Engineer: The site features a loop asparagine that both antibody chains touch. The target is a bacterial Knr4/Smi1-like domain-containing protein: MKLILEESEQKLTIKEIIEFEKLFNCLLPDSFKDFYLLNNGGFLPEENYNRFILGGFNSIKYGKLPIERIYKDLIEDFNNLNQMIPFAYDYGGNCFLLSLKKENSNSIFLWLIDEKELVFVCQSFDLFISYLEDDIK

The starting antibody Fv, numbered sequentially along each chain, is: VH: EVQLVQSGAEVKKPGASVKVSCKASGYTSTNYFIHWVRQAPGQGLEWIGYIYTLYGETTYARKFQGRVTMTADTSTSTVYMELSSLRSEDTAVYYCARPEKDTLDGFAYWGQGTLVTVSS VL: DVQVTQSPSSLSASVGDRVTITCRSSQSLVNLNGNNGLSWYLHKPGKAPQLLIYEASNRASGVPDRFSGSGSGTDFTLTISSLQPEDFATYYCQQSLGEEETFGQGTKVEIK

The predicted pose of the binder on its target:
Amino acid sequence: MKLILEESEQKLTIKEIIEFEKLFNCLLPDSFKDFYLLNNGGFLPEENYNRFILGGFNSIKYGKLPIERIYKDLIEDFNNLNQMIPFAYDYGGNCFLLSLKKENSNSIFLWLIDEKELVFVCQSFDLFISYLEDDIK
Amino acid sequence: EVQLVQSGAEVKKPGASVKVSCKASGYTSTNYFIHWVRQAPGQGLEWIGYIYTLYGETTYARKFQGRVTMTADTSTSTVYMELSSLRSEDTAVYYCARPEKDTLDGFAYWGQGTLVTVSS
Amino acid sequence: DVQVTQSPSSLSASVGDRVTITCRSSQSLVNLNGNNGLSWYLHKPGKAPQLLIYEASNRASGVPDRFSGSGSGTDFTLTISSLQPEDFATYYCQQSLGEEETFGQGTKVEIK
């Protein structure tokens, strides 16, 4: 079942996605870009159970707290999160991160904010989305 | 090894159009940026624009807006730049160029250049 | 949009000289990773441009150690520590952070 997000921010253009990639000087996975072109952030209704306890996706560029701002704040406090994109959050306020690092490029991690611990989640954004879609029936 | 091979030199009259091709080889991805840069005689390098082949998305320098069109044929790994309403000032060597894989800046690969001469 | 300006427009130097070329941007080129979207190129007549430096300070593959880039934000420098005969060329900076990825006007390095 396809994900349906609520309260997505202003829809992105392809140029705005490229602008975002320029901020990291890195081509993002096609699946990540396609997802954000369809839904610029938004929350998953609480009645939709999922294995990640995912609350929602952070927006790009638009909204009160877009990825760009979240990233800047995170790397100021936690240097080990450099080159990791905080694209989503769980109900506990932990951050799901897309790695741009060469050693684990495109892998998904969870930053446990209270424990200050980085936990591997899965190997790609495609897989992350497929797990969510499988859980939502 | 990545290579960019351009079409041959062209001679055009003012008011005509020219279409220059850039064929990429040496890598498996069909999703990349191709930039176009020119140098007129006695002038510096001038950025014209790019095409991003994944979405067919183009961005053109304001100076060329309305006169330039970039297209891609992913089945042949070829990008085209067409410049219309040619003027003598468009006489230049035209280059295609691209960044390293997975990056967006620093043009590591360049075509050999295509001389376009516009004369009355 | 973002503009970059090079200095000097030309210079005369001898083999073995230390050469510096500056590039100034109308806006900060710092991206979210703290890197700068600024590149340096070498260009000789009849040849395609050659990438020397990317992200302000990183040497491209195969580029000799005598080439170095420095600076951050709006002010950038290309340094050639000991000029060689093959280094007489025109040098360009380029910013890639703006929508238009503009080049500086160029610096011609000529033999004295």
């Amino acid at each position: 079942m396809k994900l349906i997000l609520e309260e997505s921010e202003q829809k992105l253009t392809i140029k705005e996605i490229i602008e975002f990639e320029k901020l990291f000087n890195c081509l993002l996975p096609d699946s990540f870009k396609d997802f954000y072109l369809l839904n610029n952030g938004g929350f998953l209704p609480e009645e939709n159970y999922n294995r990640f306890i995912l609350g929602g996706f952070n927006s790009i560029k638009y909204g009160k707290l877009p990825i760009e701002r979240i990233y800047k704040d995170l790397i100021e406090d936690f240097n080990n999160l450099n080159q990791m994109i905080p694209f989503a959050y769980d109900y506990g306020g932990n951050c799901f991160l897309l790695s741009l690092k060469k050693e684990n490029s495109n892998s998904i991690f969870l930053w446990l904010i209270d424990e200050k611990e980085l936990v591997f989640v899965c190997q790609s954004f495609d897989l992350f989305i497929s797990y969510l879609e499988d859980d939502i029936k | 090894e990545v290579q960019l091979v351009q079409s041959g030199a062209e001679v055009k009259k003012p008011g005509a159009s020219v279409k220059v091709s850039c064929k990429a080889s040496g890598y498996t991805s069909t999703n990349y940026f191709i930039h176009w840069v020119r140098q007129a005689p006695g002038q510096g390098l001038e950025w014209i624009g790019y095409i991003y082949t994944l979405y067919g998305e183009t961005t053109y320098a304001r100076k060329f807006q309305g006169r330039v069109t970039m297209t891609a044929d992913t089945s042949t790994s070829t990008v085209y730049m067409e410049l219309s309403s040619l003027r003598s000032e468009d006489t230049a060597v035209y280059y295609c160029a691209r960044p390293e894989k997975d990056t967006l800046d620093g043009f590591a690969y360049w075509g050999q250049g295509t001389l376009v001469t516009v004369s009355s | 949009d973002v503009q970059v300006t090079q200095s000097p427009s030309s210079l005369s130097a001898s083999v073995g000289d230390r050469v510096t070329i500056t590039c100034r941007s109308s806006q900060s080129l710092v991206n979210l990773n703290g890197n700068n979207g600024l590149s340096w190129y070498l260009h000789k007549p009849g040849k395609a441009p050659q990438l020397l430096i990317y992200e302000a300070s990183n040497r491209a593959s195969g580029v000799p150690d005598r080439f170095s880039g420095s600076g951050s934000g709006t002010d950038f420098t290309l340094t050639i520590s000991s000029l060689q005969p093959e280094d007489f060329a025109t040098y360009y900076c380029q910013q890639s952070l703006g929508e238009e990825e503009t080049f500086g006007q160029g610096t011609k390095v000529e033999i004295k």

Analyst: Every structure and binding effect here is inferred by computation, not observed. Antibody residues carry a heavy-chain or light-chain label; all others are the target's.

Engineer: How do you classify heavy-chain Y52F with light-chain L32M?

Analyst: Strongly affinity-reducing in the prediction, so the start remains the baseline. Heavy-chain Phe52 still touches Ile18 and Leu27 but lacks the hydroxyl that bonds to Lys33, and neighbouring bonds to Asp34 and Lys15 disappear, despite new ones elsewhere. Light-chain Met32 keeps the leucine's contacts, though neither replacement is isolated.

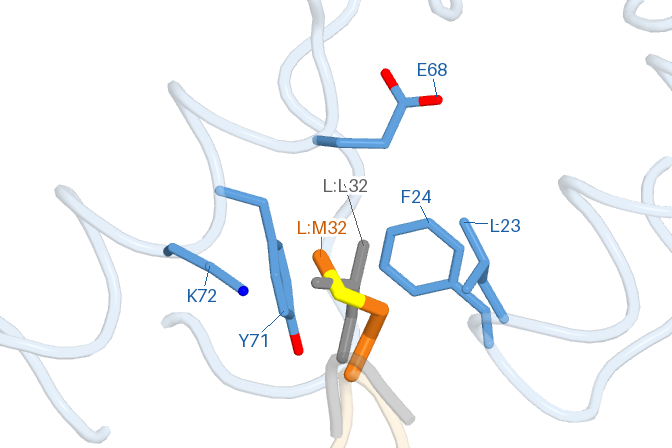
Light-chain L32M, old side chain gray and new orange, with target Leu23, Phe24, Glu68 and Tyr71 in blue. In every panel, a dashed line is a polar contact in that particular model; the text goes by what most predictions agree on, which may be fewer bonds.

Engineer: With heavy-chain L54R and light-chain N33A, is binding tightened or loosened?

Analyst: Tightened, as modelled, and both enter the baseline. In CDR-H2, the leucine only rests against Asp30, whereas arginine forms salt bridges with Asp30 and Asp34, plausibly suiting this acidic patch. Light-chain Ala33 gives up hydrogen bonds to Phe24 and Tyr71 but pairs backbones with Leu23, while light-chain Asn31 gains bonds to the Lys22 and Leu23 backbone.

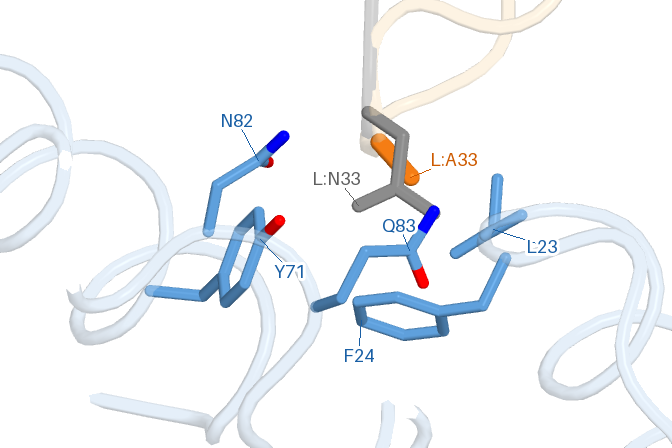
Light-chain N33A with target Leu23, Phe24 and Tyr71.

Engineer: Judge heavy-chain F33G with light-chain L32I: does binding drop?

Analyst: Yes, predicted binding drops sharply. Glycine removes the ring covering Ile18 and Leu27, probably leaving a hydrophobic gap, and heavy-chain Tyr50 also loses Ile18. Light-chain Ile32 keeps the leucine's contacts and adds Lys72, but its neighbour loses a backbone bond to Leu23, so either replacement may contribute.

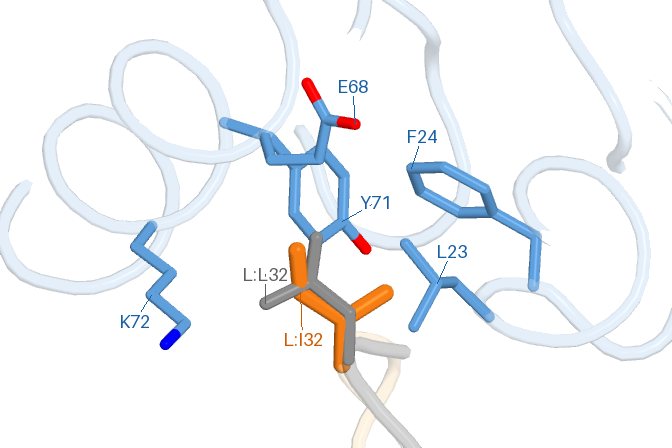
Light-chain L32I with target Leu23, Phe24, Tyr71 and Lys72.

Engineer: Classify the candidate with heavy-chain T103Q and light-chain N35Q.

Analyst: Affinity-enhancing by prediction, so both carry forward. Heavy-chain position 103 hydrogen-bonds to Asn25 either way, and light-chain position 35 still only grazes Phe24, Asn25 and Gln83. The contacts do not explain the gain.

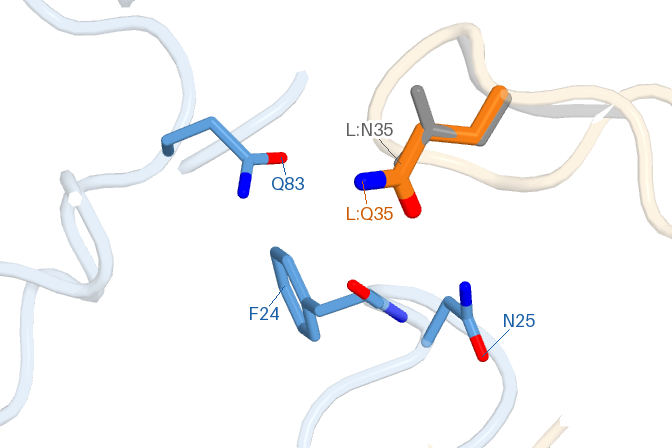
Light-chain N35Q with target Phe24, Asn25 and Gln83.

Engineer: Does light-chain N31W tighten or loosen binding?

Analyst: The model has it greatly loosened. Tryptophan lies against Leu23 and Asn25 but loses the asparagine's hydrogen bonds to the Lys22 and Leu23 backbone. Bulk in CDR-L1 apparently cannot replace a small amide fitted to the helix end.

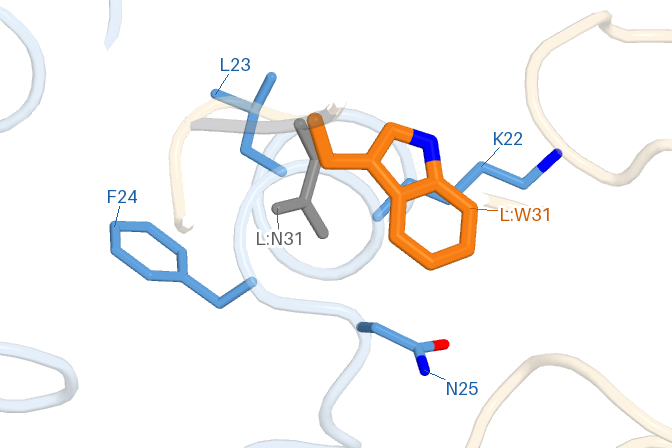
Light-chain N31W with target Lys22, Leu23 and Asn25.

Engineer: Judge light-chain S96G: does binding drop?

Analyst: No, it is expected to hold steady, and the baseline keeps serine. This CDR-L3 residue bonds to Lys22 through its backbone, which glycine also supplies.

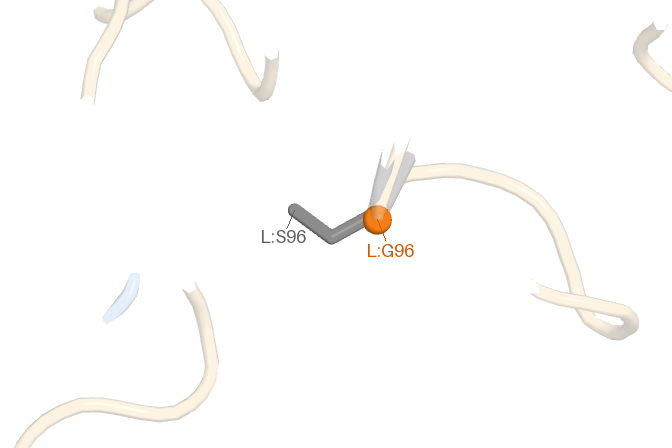
Close-up of light-chain S96G.

Engineer: How would you class heavy-chain R54Y with heavy-chain Y55F?

Analyst: As affinity-reducing in the computation. Heavy-chain Tyr54 hydrogen-bonds to Asp34 but cannot make the arginine's salt bridges. Heavy-chain Phe55 stays against Ile14 and Leu37 and adds Lys33, yet loses its own bond to Asp34. Together they seem a poorer match for the acidic patch.

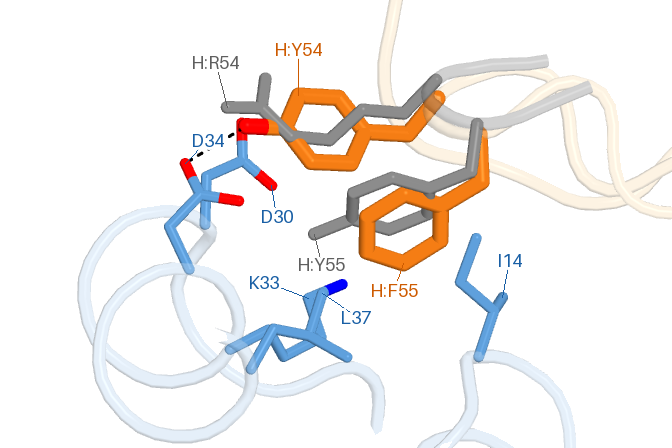
Heavy-chain R54Y and Y55F with target Ile14, Asp30, Asp34 and Leu37.

Engineer: With light-chain N31Y, is binding tighter or looser?

Analyst: Looser, going by the prediction. Tyrosine touches Lys22, Leu23 and Asn25 but, like tryptophan, forfeits the bonds to the target backbone. That strengthens the inference that those bonds matter.

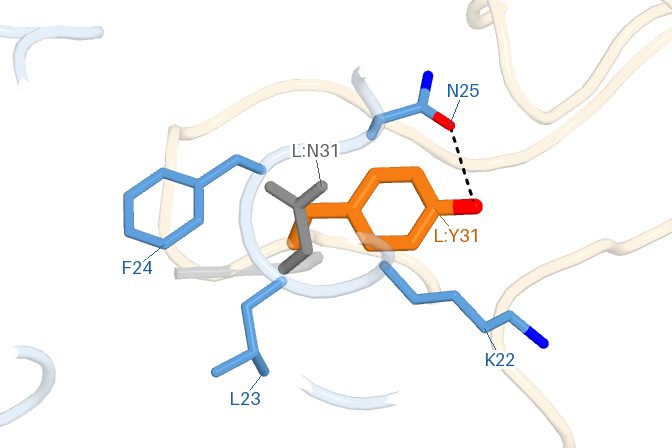
Light-chain N31Y with target Lys22, Leu23 and Asn25.

Engineer: Take heavy-chain R54Q with light-chain E55I: does binding drop?

Analyst: Yes, modelled binding drops. Neutral glutamine loses the salt bridges to Asp30 and Asp34. In CDR-L2, isoleucine cannot make the glutamate's hydrogen bond to Asn25, and heavy-chain Asp105 loses its side-chain bond there too. The two effects cannot be separated.

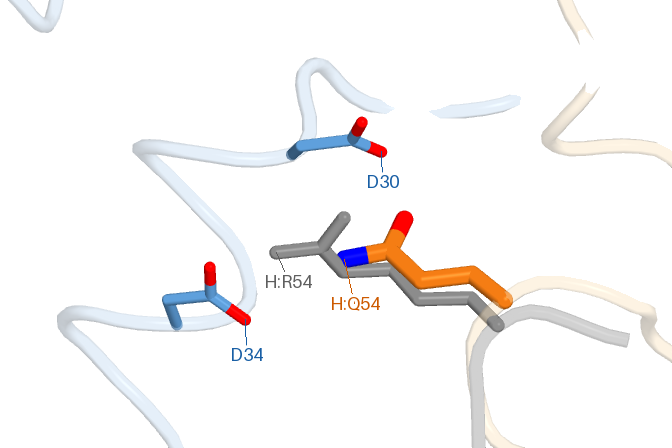
Heavy-chain R54Q with target Asp30 and Asp34.

Engineer: Classify light-chain E101L.

Analyst: Neutral for predicted affinity, so the glutamate stays. Leucine gives up the salt bridge to Lys22, and light-chain Ser96 loses its bond to that lysine. These links may be worth little, perhaps because water competes for them.

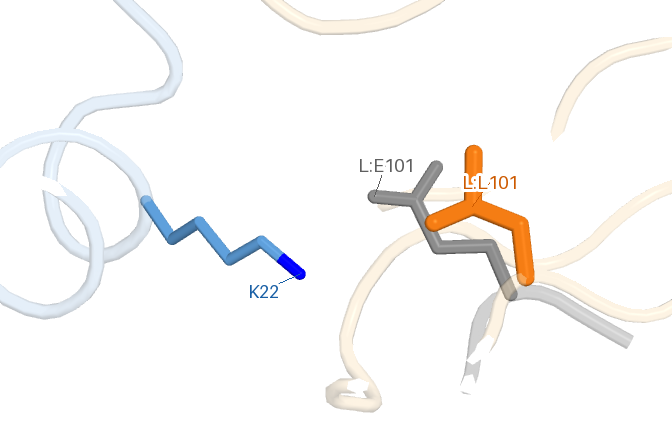
Light-chain E101L with target Lys22.

Engineer: Do heavy-chain N31L and heavy-chain Y55L together tighten or loosen binding?

Analyst: They loosen it greatly, as computed. Heavy-chain Leu31 loses the asparagine's hold on Asp30. Heavy-chain Leu55 keeps Ile14 but reaches neither Leu37 nor Asp34. Heavy-chain Phe33 and heavy-chain Tyr52 also come off Leu27, suggesting that the disturbance spreads through the aromatic cluster.

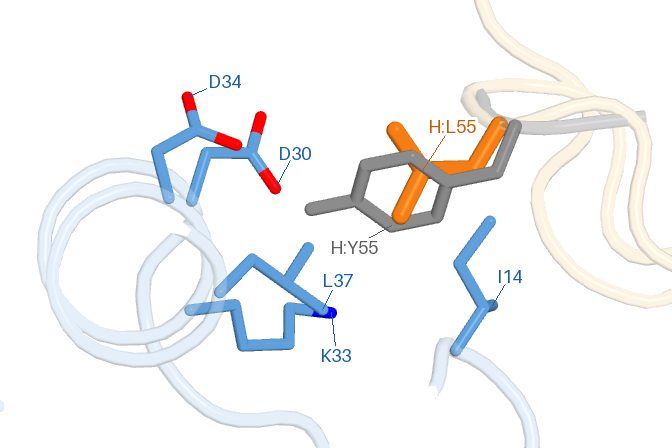
Heavy-chain Y55L with target Ile14, Asp34 and Leu37.

Engineer: Judge light-chain G37L: does binding drop?

Analyst: No, predicted binding climbs, and this candidate becomes the baseline. Glycine has no lasting contact, while leucine settles against Asn25, probably filling spare room beside the target loop.

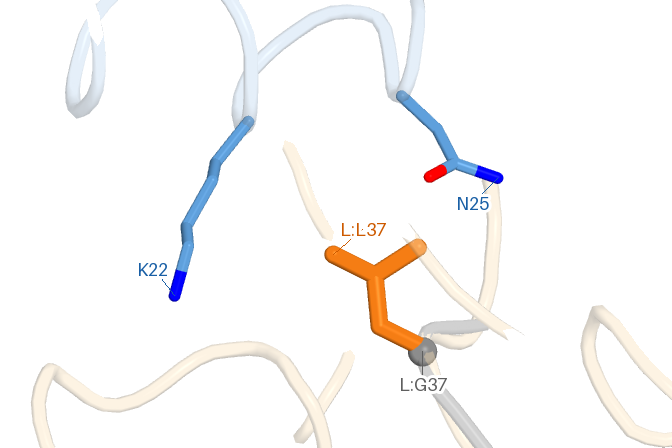
Light-chain G37L with target Lys22 and Asn25.

Engineer: Which class fits heavy-chain E57F with light-chain G98L?

Analyst: Neutral, as modelled, and neither is kept. The baseline's glutamate touches only Ile14; phenylalanine adds Lys15 and Ile18, with no net benefit for the pair. Light-chain Leu98 preserves the glycine's backbone bond to Lys22.

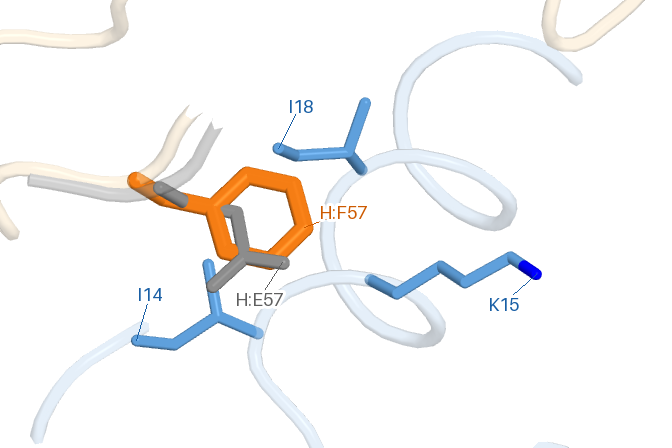
Heavy-chain E57F with target Ile14, Lys15 and Ile18.

Engineer: With heavy-chain Y55H and heavy-chain L104T, is binding tightened or loosened?

Analyst: Loosened, by the look of the model. Histidine keeps Ile14 but loses Leu37 and Asp34. In CDR-H3, threonine adds a hydrogen bond to Asn25 but no longer packs against Lys22, Asn25 or Cys26. Both side chains are smaller, so lost coverage is a plausible cause.

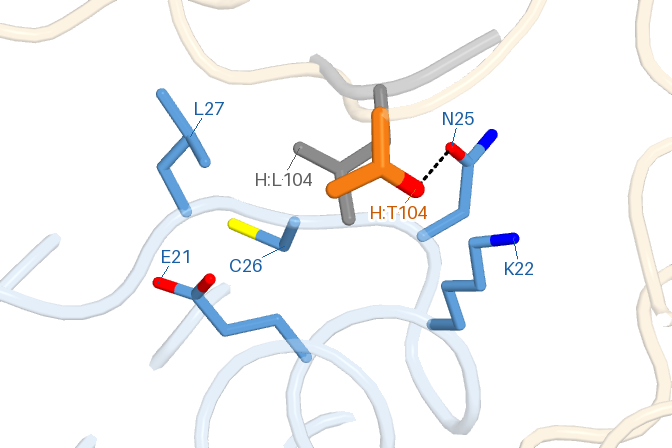
Heavy-chain L104T with target Glu21, Lys22, Asn25, Cys26 and Leu27.

Engineer: Does binding drop with heavy-chain D102F?

Analyst: No, computed binding holds steady, and the aspartate stays. Both residues pair backbones with Leu27, which probably explains why such different side chains fare alike.

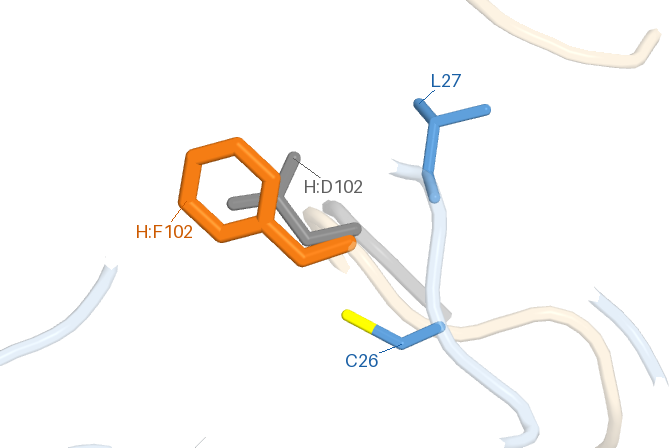
Heavy-chain D102F with target Cys26 and Leu27.

Engineer: Classify light-chain N31E with light-chain L37Q.

Analyst: Strongly affinity-reducing by prediction, so neither is kept. Glutamate loses the asparagine's bonds to the Lys22 and Leu23 backbone, plausibly because a carboxylate cannot donate hydrogen bonds to carbonyls. Light-chain Gln37 still touches Asn25 and gains a bond to the Lys22 backbone, while light-chain Gln35 loses one it makes to the Phe24 backbone in the baseline. Each replacement's share is unknown.

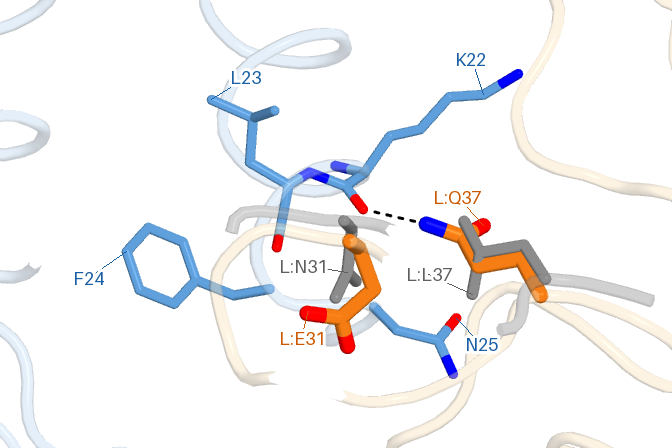
Light-chain N31E and L37Q with target Lys22, Leu23, Phe24 and Asn25.

Engineer: Which candidate is best overall?

Analyst: The one with heavy-chain L54R and T103Q plus light-chain N33A, N35Q and G37L. It is predicted to bind far better than the start, with a confidently modelled interface. Its sequence is: VH: EVQLVQSGAEVKKPGASVKVSCKASGYTSTNYFIHWVRQAPGQGLEWIGYIYTRYGETTYARKFQGRVTMTADTSTSTVYMELSSLRSEDTAVYYCARPEKDQLDGFAYWGQGTLVTVSS VL: DVQVTQSPSSLSASVGDRVTITCRSSQSLVNLAGQNLLSWYLHKPGKAPQLLIYEASNRASGVPDRFSGSGSGTDFTLTISSLQPEDFATYYCQQSLGEEETFGQGTKVEIK

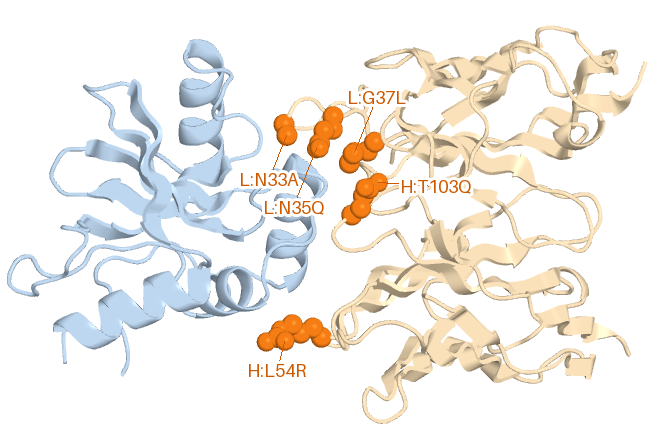
The final complex, target pale blue and binder pale orange, with side chains that differ from the start as orange spheres.

Engineer: What does this target want from a binder?

Analyst: The predictions favor aromatic cover over Ile14, Ile18, Leu27 and Leu37, supplied by heavy-chain Phe33 and the heavy-chain tyrosines at 52 and 55, whose hydroxyls also reach Lys33 and Asp34. They favor a positive charge, heavy-chain Arg54, opposite Asp30 and Asp34. Around Asn25, they prefer packing from heavy-chain Leu104 and light-chain Leu37 alongside polar partners such as light-chain Glu55. The Lys22 and Leu23 backbone is best served by the small amide of light-chain Asn31.

The evidence is cleanest for light-chain positions 31 and 37, since the other preferences rest on paired replacements. Heavy-chain position 102 and light-chain position 96, which bond through their backbones, tolerate the replacements tried. The predictions disfavor shrinking the aromatic cluster, removing partners of the acidic patch, and placing a large ring or an acid at light-chain position 31.